Student: The target is a MoaD/ThiS family protein, and the starting design is an antibody Fv.
Target sequence: MALRIKLFGTLAHLAKTHELNIKLEREKPIGEILREYIPNYDKLKDVIIIVNGLRVNEEFLVKEGDEIKVFPVISGG
Starting design, heavy and light chains: VH: QVQLQQSGPELVRPGVSVKISCKGSGHTFTNSFIHWVRQSHVKSLEWIGVIDTDSGVTNYNQRFKGKATMTVDKSSSTAYLELARLTSEDSAIYYCSRNDYSDEGFESYWGQGTTLTVSS VL: DIMLTQSPLSLPVSLGDQASISCRSSQGLYGPGSGNFLEWYLQKPGQSPKLLIYKGSTRASGVPDRFSGSGSGTDFILKISRVEAEDLGVYYCFQTYGGSPTFGGGTKLEIK

The two are predicted to dock like this:
């Protein structure tokens, strides 16, 4: 089962998709994944990362089966 | 705008279960999270858990595992909190809170509260 | 669990005064790239809580600019520059940094 990450707002524009499906070999920090798959992620000031309904920081270890939603703080619209 | 209407007060005996509802109006439960919180005179505000309205994924405060069960019915825009094996320590006002995240930031909407009284 | 300690427990004021309410966390609430994991709520008598501040310092929609949040890490302050009658009630801080979110014990803002 893959890791599902739903991307909202400008994050979806940057990644050119509303959803990432990523196979993980091990638990990884969510920030590491977002930097890898979202172009120019490091240039964003703040994001809101929700894992299984709880807001987390970038160091939170995620695993396959986690439900992840990421929202930009700064509006693209 | 978004309004949350909770079910009415409950007066029950110890040992039974109760199911509290939290019905949203104005908008569907898409891309939102429902939190449950209780407020008692002794312990003030306690977080019970959160449910993702899209996936139904839950996260519980460990103190409420086995006590509380959260569900959502998306077709009726209603969240439920079931509390099992009630004791007088479960007497409290129970709130639902809808958290919405968007490009505009964080919005938080609260129900009016449901008073639960567990009497011997 | 992360413990939040609010002070004072009761804050008597006159209308028009400045008020300051403190929330201290047993561990840091700052996350790089995410900001502070602290919210402020106001519960008016007979009402449910309402969000005032999130991320430590960002005002929620419709909240007057006389409310400001500051601080980082373990020490947070909510300030009200001119207290109005509708500001009276109990203020709670709330953290979402740890696995189980927790509330502070509350600070009652009341008229002298």
């Amino acid at each position: 089962m893959a890791l599902r990450i739903k991307l909202f707002g400008t994050l979806a524009h940057l990644a050119k998709t509303h959803e990432l499906n990523i196979k993980l070999e091990r638990e990884k920090p969510i920030g590491e994944i977002l930097r890898e798959y979202i172009p120019n992620y490091d240039k964003l000031k703040d994001v809101i990362i929700i894992v299984n309904g709880l807001r987390v920081n970038e160091e939170f270890l995620v695993k396959e089966g986690d439900e992840i939603k990421v929202f930009p703080v700064i509006s693209g619209g | 705008q978004v309004q949350l209407q909770q079910s009415g007060p409950e007066l029950v005996r110890p040992g039974v279960s109760v199911k509290i509802s939290c019905k949203g109006s104005g908008h569907t439960f898409t891309n939102s999270f429902i939190h449950w919180v209780r407020q008692s005179h002794v312990k003030s505000l306690e977080w019970i858990g959160v449910i993702d309205t899209d996936s139904g994924v839950t996260n519980y405060n460990q103190r409420f595992k086995g006590k509380a069960t959260m569900t959502v019915d998306k077709s009726s825009s209603t969240a439920y909190l079931e509390l099992a094996r009630l004791t007088s320590e479960d007497s409290a006002i129970y709130y639902c809170s809808r958290n919405d995240y968007s490009d505009e930031g964080f919005e938080s909407y609260w129900g009016q509260g449901t008073t639960l009284t567990v009497s011997s | 669990d992360i413990m939040l300690t609010q002070s004072p427990l009761s804050l008597p004021v006159s209308l028009g005064d400045q008020a300051s309410i403190s929330c201290r966390s047993s561990q840091g609430l700052y996350g790089p790239g995410s900001g502070n994991f602290l919210e402020w709520y106001l519960q008016k008598p007979g009402q449910s809580p309402k969000l005032l501040i999130y991320k430590g310092s960002t005002r929620a929609s419709g909240v007057p600019d006389r409310f400001s949040g500051s601080g980082s890490g373990t020490d947070f302050i909510l300030k009200i520059s001119r207290v109005e009658a509708e500001d009276l009630g109990v203020y709670y801080c709330f953290q979402t940094y740890g696995g189980s979110p927790t509330f502070g014990g509350g600070t009652k803002l009341e008229i002298k």
Everything we say here about structures and outcomes comes from computation; none of it has been measured.

Student: The first candidate carries two CDR-L1 swaps, light-chain G35E and N36Q. What did the old residues touch?

Tutor: Very little. Counting straight along each chain, light-chain G35 sits lightly against target D46, and N36 against target R55. With both swaps, the candidate is much less likely to bind, by the model, so the incumbent stays. No dependable placement emerges, so new contacts can't be read. One plausible factor is charge: E35 would put a negative side chain near the negative D46.

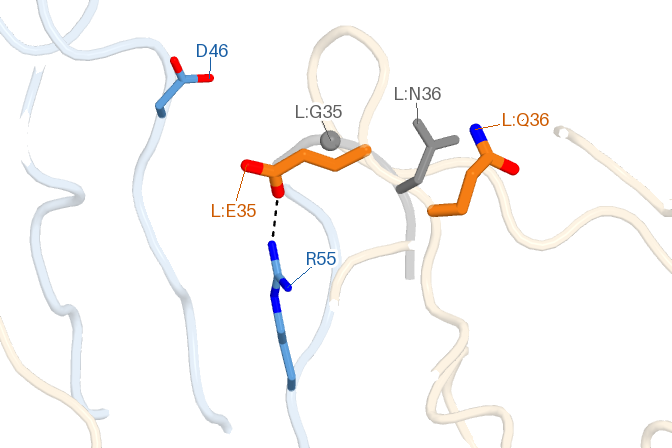
Light-chain G35E and N36Q near target D46 and R55, with old side chains gray, new ones orange and target residues blue. Dashes in these pictures mark polar contacts in a single prediction; the text follows the consensus of the predictions, so the two can differ.

Student: Next come light-chain G31D in CDR-L1 and P101M in CDR-L3. G31 lightly touches target N57, while P101 rests on target L54.

Tutor: Predicted binding is greatly reduced, and the incumbent is kept. The interface is again too uncertain to interpret. D31 would bring a negative charge to a stretch where N57 is followed by E58 and E59, which may count against it, but P101M changed too and can't be cleared.

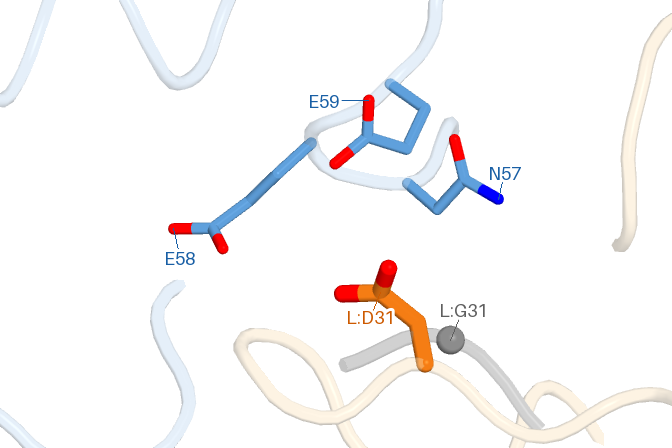
Light-chain G31D beside target N57, E58 and E59.

Student: Now heavy-chain F33A, in CDR-H1, with light-chain G35L. F33 packs against target I50, G53, K69 and F71; G35 has only its light contact with D46.

Tutor: This pair is predicted to be very harmful, and it is not carried forward. A33 keeps only G53, and L35 finds no lasting partner. Contacts elsewhere go as well, including the hydrogen bond from light-chain Y97 to target N57. Losing a large aromatic side chain from a greasy patch is a likely contributor, though the swaps weren't separated.

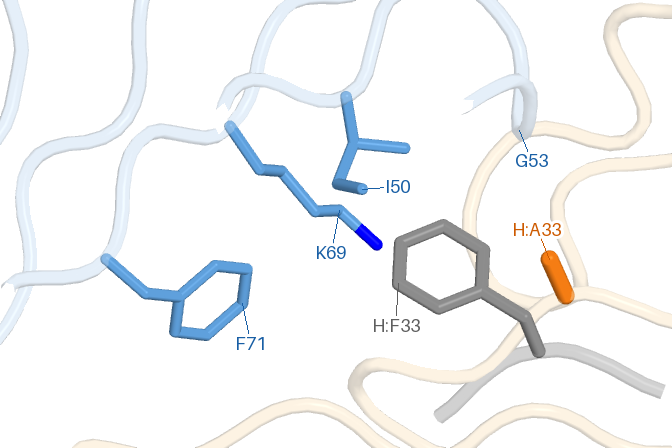
Heavy-chain F33A with target I50, G53, K69 and F71.

Student: What about light-chain G35S with P101A? The old contacts are the ones we've met: D46 for G35, L54 for P101.

Tutor: Predicted binding is essentially unchanged, so the incumbent stays. S35 lightly touches D46 and R55, and A101 keeps a thinner contact with L54. Light-chain T96 now packs on L54, perhaps making up for some of what P101 gave. Small side chains seem tolerable at both positions.

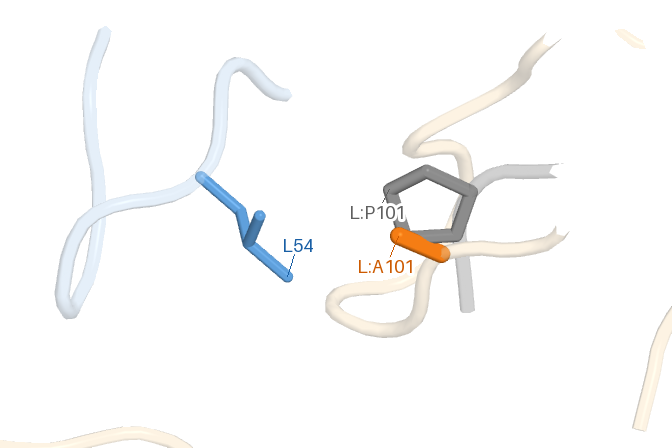
Light-chain P101A beside target L54.

Student: The next candidate has three swaps: heavy-chain Y101S in CDR-H3, and light-chain S34G and F37Y in CDR-L1. Y101 packs on target I48, I50 and F71. S34 makes a backbone hydrogen bond to R55 and packs on N57, and F37 lies against R55, V56 and N57.

Tutor: Predicted affinity is much lower, and the incumbent holds. The model gives no trustworthy arrangement for the new residues. S101 is small and polar where an aromatic ring met hydrophobic target residues, so that swap is a reasonable suspect, but the trial can't isolate it.

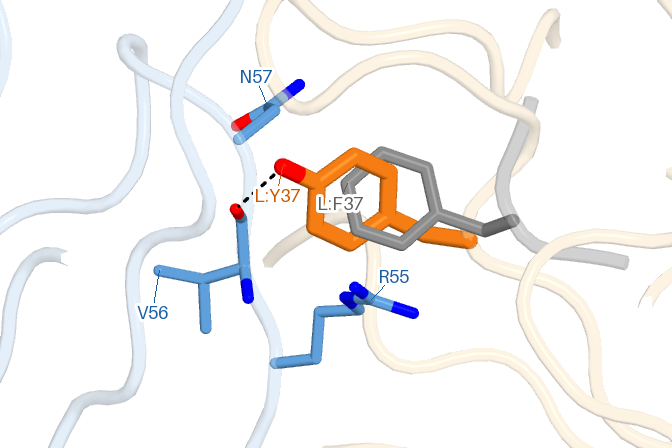
Light-chain F37Y with target R55, V56 and N57.

Student: Then heavy-chain H35T, in CDR-H1, and light-chain K55N, in CDR-L2. H35 only grazes target G53, whereas K55 forms a salt bridge with D46.

Tutor: The pair is predicted to be harmless, but no better, so it isn't adopted. T35 has no lasting contact. N55 gives up the salt bridge, then hydrogen-bonds to R55 and packs on V73. Heavy-chain D54 also gains a salt bridge with target K6. These new polar contacts may offset the lost one.

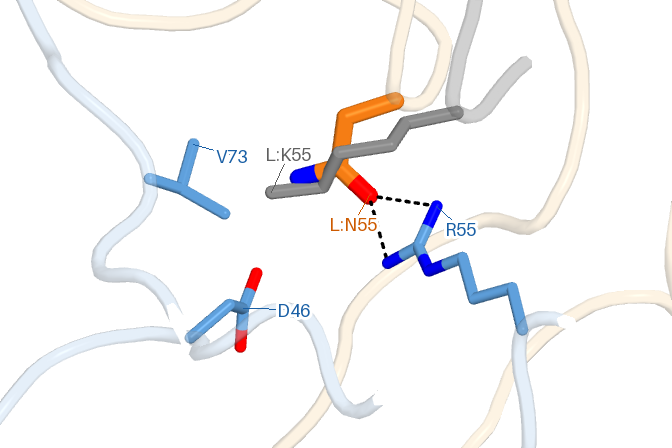
Light-chain K55N with target D46, R55 and V73.

Student: Next, heavy-chain Y101W and light-chain G99S, one in each CDR-H3 and CDR-L3. Y101 has its I48, I50 and F71 packing; G99 lightly touches L54.

Tutor: This candidate is more likely to bind, by the model, and becomes the new incumbent with both swaps. W101 packs on I48 and F71, while S99 touches L54 much as G99 did. Tryptophan's larger aromatic surface may suit this hydrophobic patch, although G99S came along and could share the credit.

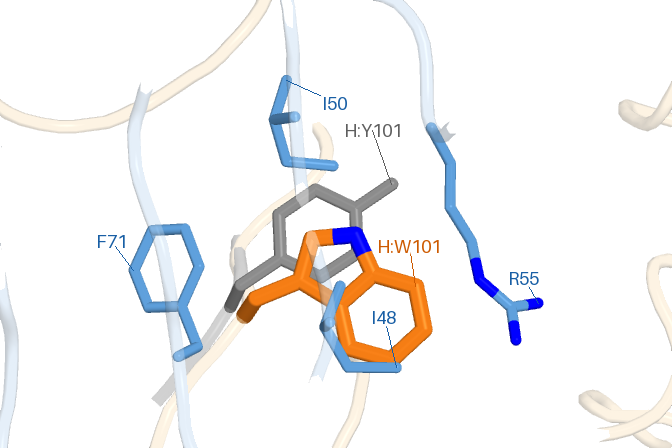
Heavy-chain Y101W with target I48, I50, R55 and F71.

Student: On that incumbent, take heavy-chain F33G with light-chain K55P. F33 still packs on I50, G53, K69 and F71, and K55 still pairs with D46.

Tutor: Predicted binding is greatly reduced; the incumbent stays. The new contacts can't be resolved. Glycine has no side chain to replace the aromatic ring, and proline can't replace lysine's charge. Since K55N did no harm earlier, losing the D46 salt bridge alone is a weak explanation.

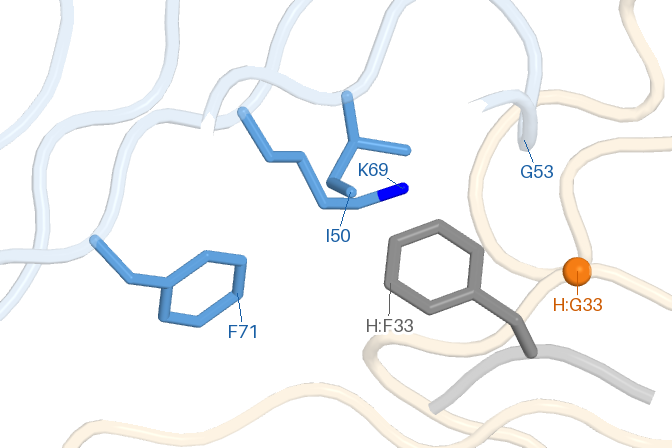
Heavy-chain F33G with target I50, G53, K69 and F71.

Student: Now heavy-chain W101Y, back to the starting residue, plus light-chain G33F in CDR-L1. W101 packs on I48 and F71. G33 lightly touches K45, D46, V47 and E58.

Tutor: Predicted affinity is lower, and the incumbent is retained. Y101 packs on I48, I50 and F71 again, and F33 packs on E58. A phenyl ring has no charge to offer that acidic residue, which may limit its value, but the return to tyrosine could equally be responsible.

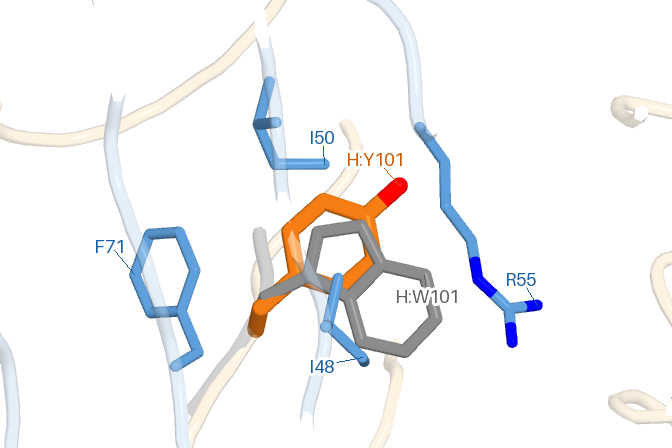
Heavy-chain W101Y with target I48, I50, R55 and F71.

Student: Four swaps next: heavy-chain D54G in CDR-H2, with light-chain G33N, G35E and P101D. D54 has a salt bridge with target K69, G33 and G35 make light contacts, and P101 packs on L54.

Tutor: The combination is predicted to be very harmful, so nothing carries over. No reliable pose shows what replaced the old contacts. D54G removes a negative charge that faced K69, a sensible partial reason, but four changes at once leave the blame unassigned.

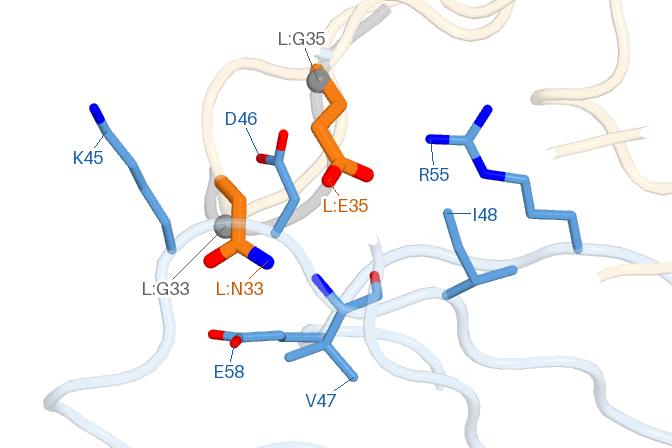
Light-chain G33N and G35E, laid onto the earlier design's pose, with target K45, D46, V47, I48, R55 and E58.

Student: And light-chain G33Q, T96E and S99V? All three old residues have slight contacts: G33 along K45 to V47 and at E58, T96 at R55, S99 at L54.

Tutor: It is much less likely to bind, by the model, and the incumbent remains. With no settled interface to inspect, the contacts don't explain why. E96 would even place a negative charge near the positive R55, so simple charge matching doesn't account for the result.

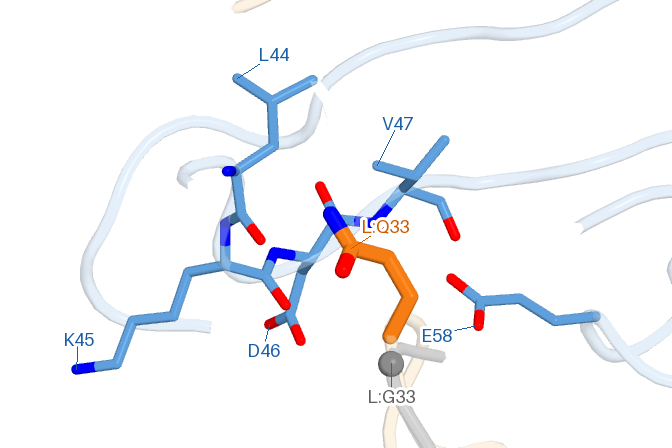
Light-chain G33Q, laid onto the earlier design's pose, with target L44, K45, D46, V47 and E58.

Student: Next are heavy-chain F33S and light-chain G33L, S34K and G35A. Heavy-chain F33 has its usual packing, light-chain S34 its backbone hydrogen bond to R55, and the two glycines only light contacts.

Tutor: Predicted binding is sharply reduced, and the incumbent stays. The replacements have no dependable placement. Serine is too small and polar to replace F33's aromatic packing, which probably matters, but the three light-chain swaps may contribute too.

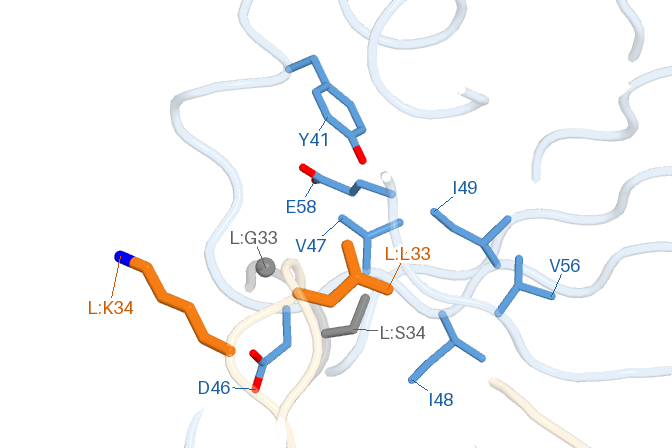
Light-chain G33L and S34K, laid onto the earlier design's pose, with target Y41, D46, V47, I48, I49, V56 and E58.

Student: Consider light-chain G33R with G98N and S99K in CDR-L3. G33 has those light contacts, G98 has no steady one, and S99 lightly touches L54.

Tutor: Predicted binding is improved, and all three swaps enter the new incumbent. R33 forms salt bridges with target D42 and E58 and packs on Y41 and L44, despite sitting near the positive R35. N98 hydrogen-bonds to R55 and N57 and packs on V56 and F60; K99 still only touches L54. Arginine's positive charge suits the acidic pair, a likely but unisolated benefit.

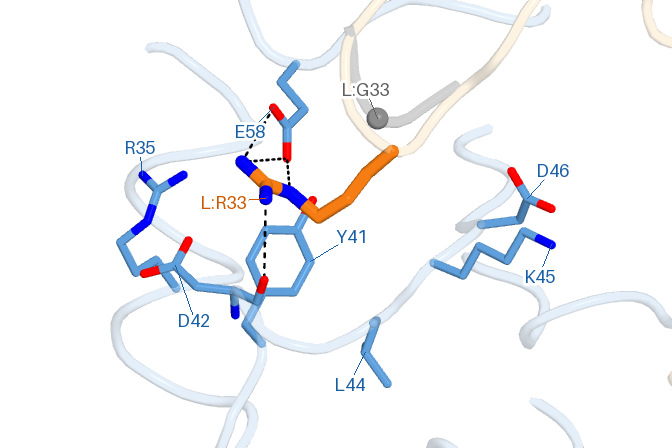
Light-chain G33R with target R35, Y41, D42, L44, K45, D46 and E58.

Student: Now heavy-chain H35Y and N59I. H35 lightly touches G53; N59, in CDR-H2, hydrogen-bonds to the backbone of N52 and packs on L54.

Tutor: The pair is predicted to be harmful, and the incumbent is unchanged. Y35 makes light contact with G53 and L54. I59 packs on N52 and L54, but its side chain can't form the hydrogen bond, which may explain part of the loss.

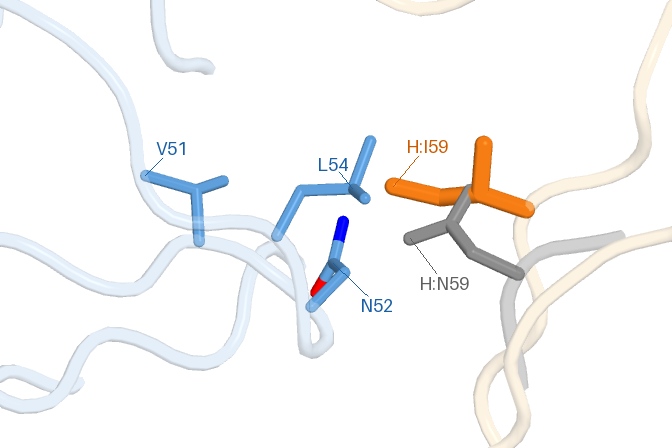
Heavy-chain N59I with target V51, N52 and L54.

Student: Then heavy-chain S102L in CDR-H3, with light-chain S34E and K99E. S102 lightly touches target I74, S34 has its backbone bond to R55, and K99 touches L54.

Tutor: Predicted affinity is much lower, and the incumbent stays. The model commits to no clear interface, and the old contacts don't explain the drop. E34 would sit near the positive R55, so charge alone would not predict trouble there.

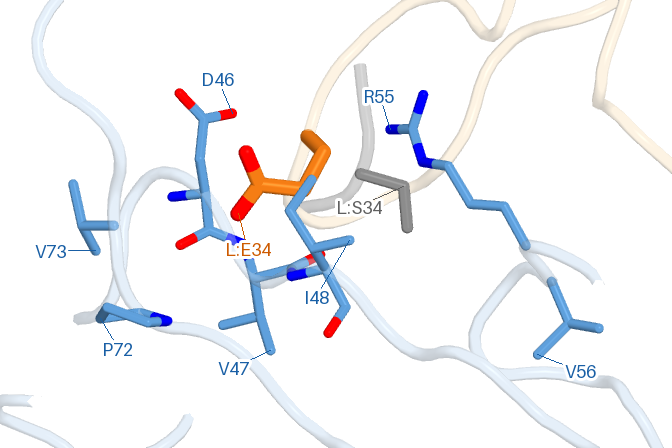
Light-chain S34E, laid onto the earlier design's pose, with target D46, V47, I48, R55, V56, P72 and V73.

Student: What of heavy-chain N31S with light-chain F37L and Y97I? N31, in CDR-H1, packs on target F8; F37 packs on R55, V56 and N57; Y97 hydrogen-bonds to N57 and packs on it.

Tutor: It is much less likely to bind, by the model, so the incumbent holds. S31 loses F8. L37 keeps all three neighbors, and I97 keeps the packing but not the hydrogen bond. Heavy-chain F33 also loses F71. The smaller S31 may be part of the problem, but the cause isn't isolated.

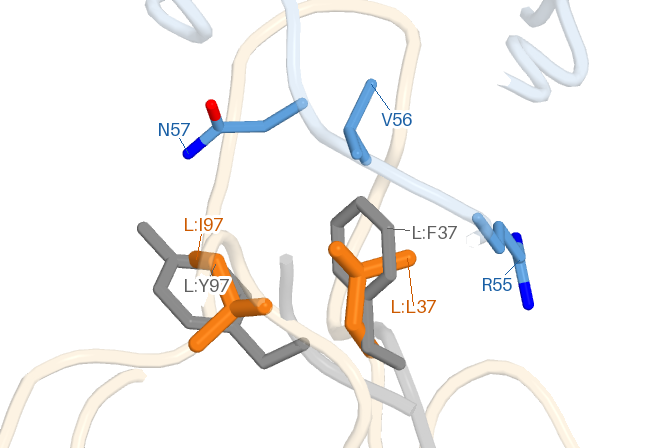
Light-chain F37L and Y97I with target R55, V56 and N57.

Student: Four more swaps: heavy-chain N31W and W101F, light-chain T58I in CDR-L2 and N98P. N31 packs on F8, W101 on I48 and F71; T58 has no steady contact, and N98 has its bonds to R55 and N57 plus packing on V56 and F60.

Tutor: Predicted binding is reduced, and none is kept. W31 still packs on F8, F101 packs on I48, I50 and F71, and I58 remains without a partner. P98 loses every steady contact N98 had. Proline lacks asparagine's polar side chain, a plausible part of the cost.

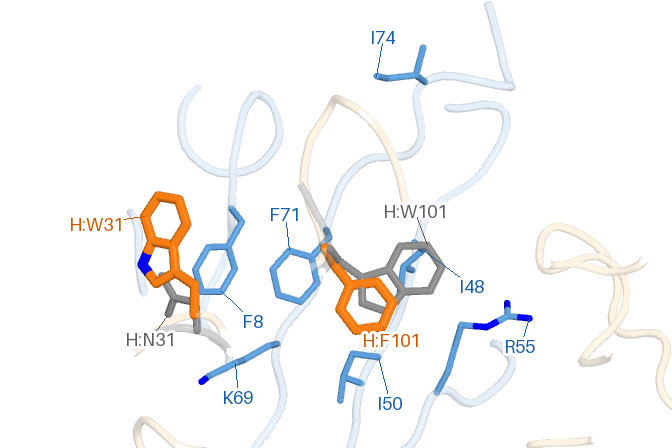
Heavy-chain W101F and N31W with target F8, I48, I50, R55, K69, F71 and I74.

Student: Now heavy-chain S55A and V57G in CDR-H2, with light-chain G31Y and Y97W. S55 lightly touches target E67, V57 packs on N52 and E67, G31 has no steady contact, and Y97 has its N57 contacts.

Tutor: Predicted affinity is higher, and the four swaps form the new incumbent. A55 and G57 make backbone hydrogen bonds to E67. Y31 packs on N57, E58 and E59 and hydrogen-bonds to E59, while W97 only lightly touches N57. Y31's polar aromatic side chain probably helps, but no swap was tested alone. One drawback is that heavy-chain D52 and D54 now lie near the like-charged E67.

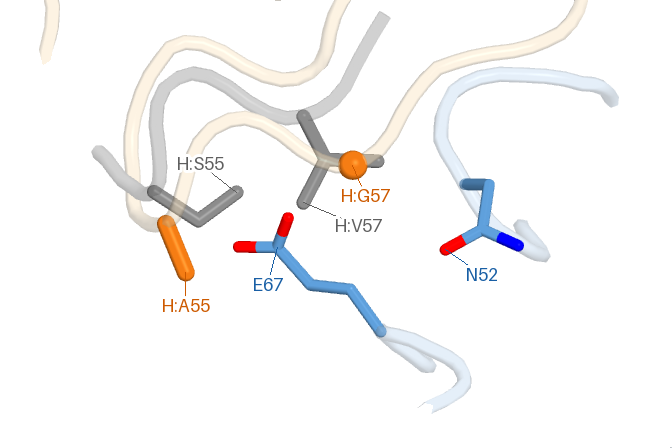
Heavy-chain V57G and S55A with target N52 and E67.

Student: So which design is best overall?

Tutor: That one. By the model, it is much more likely to bind than the start, though whether it really binds is unknown.
Best design, heavy and light chains: VH: QVQLQQSGPELVRPGVSVKISCKGSGHTFTNSFIHWVRQSHVKSLEWIGVIDTDAGGTNYNQRFKGKATMTVDKSSSTAYLELARLTSEDSAIYYCSRNDWSDEGFESYWGQGTTLTVSS VL: DIMLTQSPLSLPVSLGDQASISCRSSQGLYYPRSGNFLEWYLQKPGQSPKLLIYKGSTRASGVPDRFSGSGSGTDFILKISRVEAEDLGVYYCFQTWNKSPTFGGGTKLEIK

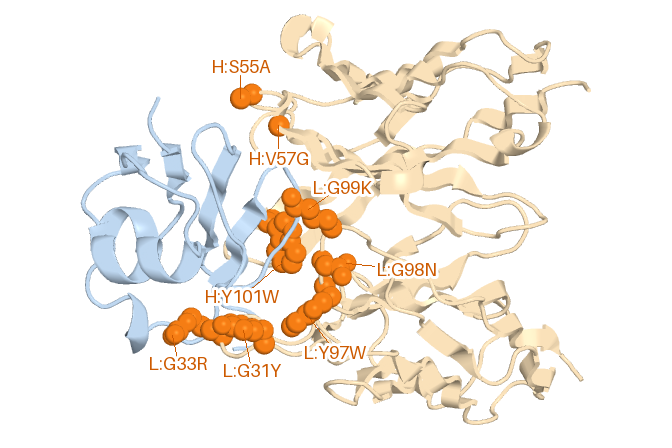
The whole complex, with the target pale blue, the binder pale orange and the side chains that differ from the start as orange spheres.

Student: What does this target want from a binder, then?

Tutor: The predictions favor a greasy center with charged and polar contacts around it. Heavy-chain F33 and W101 cover I48, I50 and F71. Keep a large aromatic at 33: alanine, glycine and serine all came with large predicted losses, though always alongside other swaps. At 101, tryptophan looks preferable to tyrosine or phenylalanine, with the same caution.

Around that center, opposite charges are the guide. Heavy-chain D52 and D54 face K69, and D54 also reaches K6; light-chain R33 faces D42 and E58. None of the uncharged residues tried at light-chain 33 came with a gain. Heavy-chain N59 is best kept polar for its backbone contacts, and light-chain Y31 suits the N57–E59 stretch better than aspartate seems to.

Some positions call for restraint. At light-chain 35, serine was tolerated, while glutamate and leucine appeared only in poor candidates. S34 and F37 are safest left alone, since every candidate that changed them fared much worse, though never through that swap alone. Avoid negative charge beside D42, D46, E58 or E59, and avoid trading the central aromatics for small residues.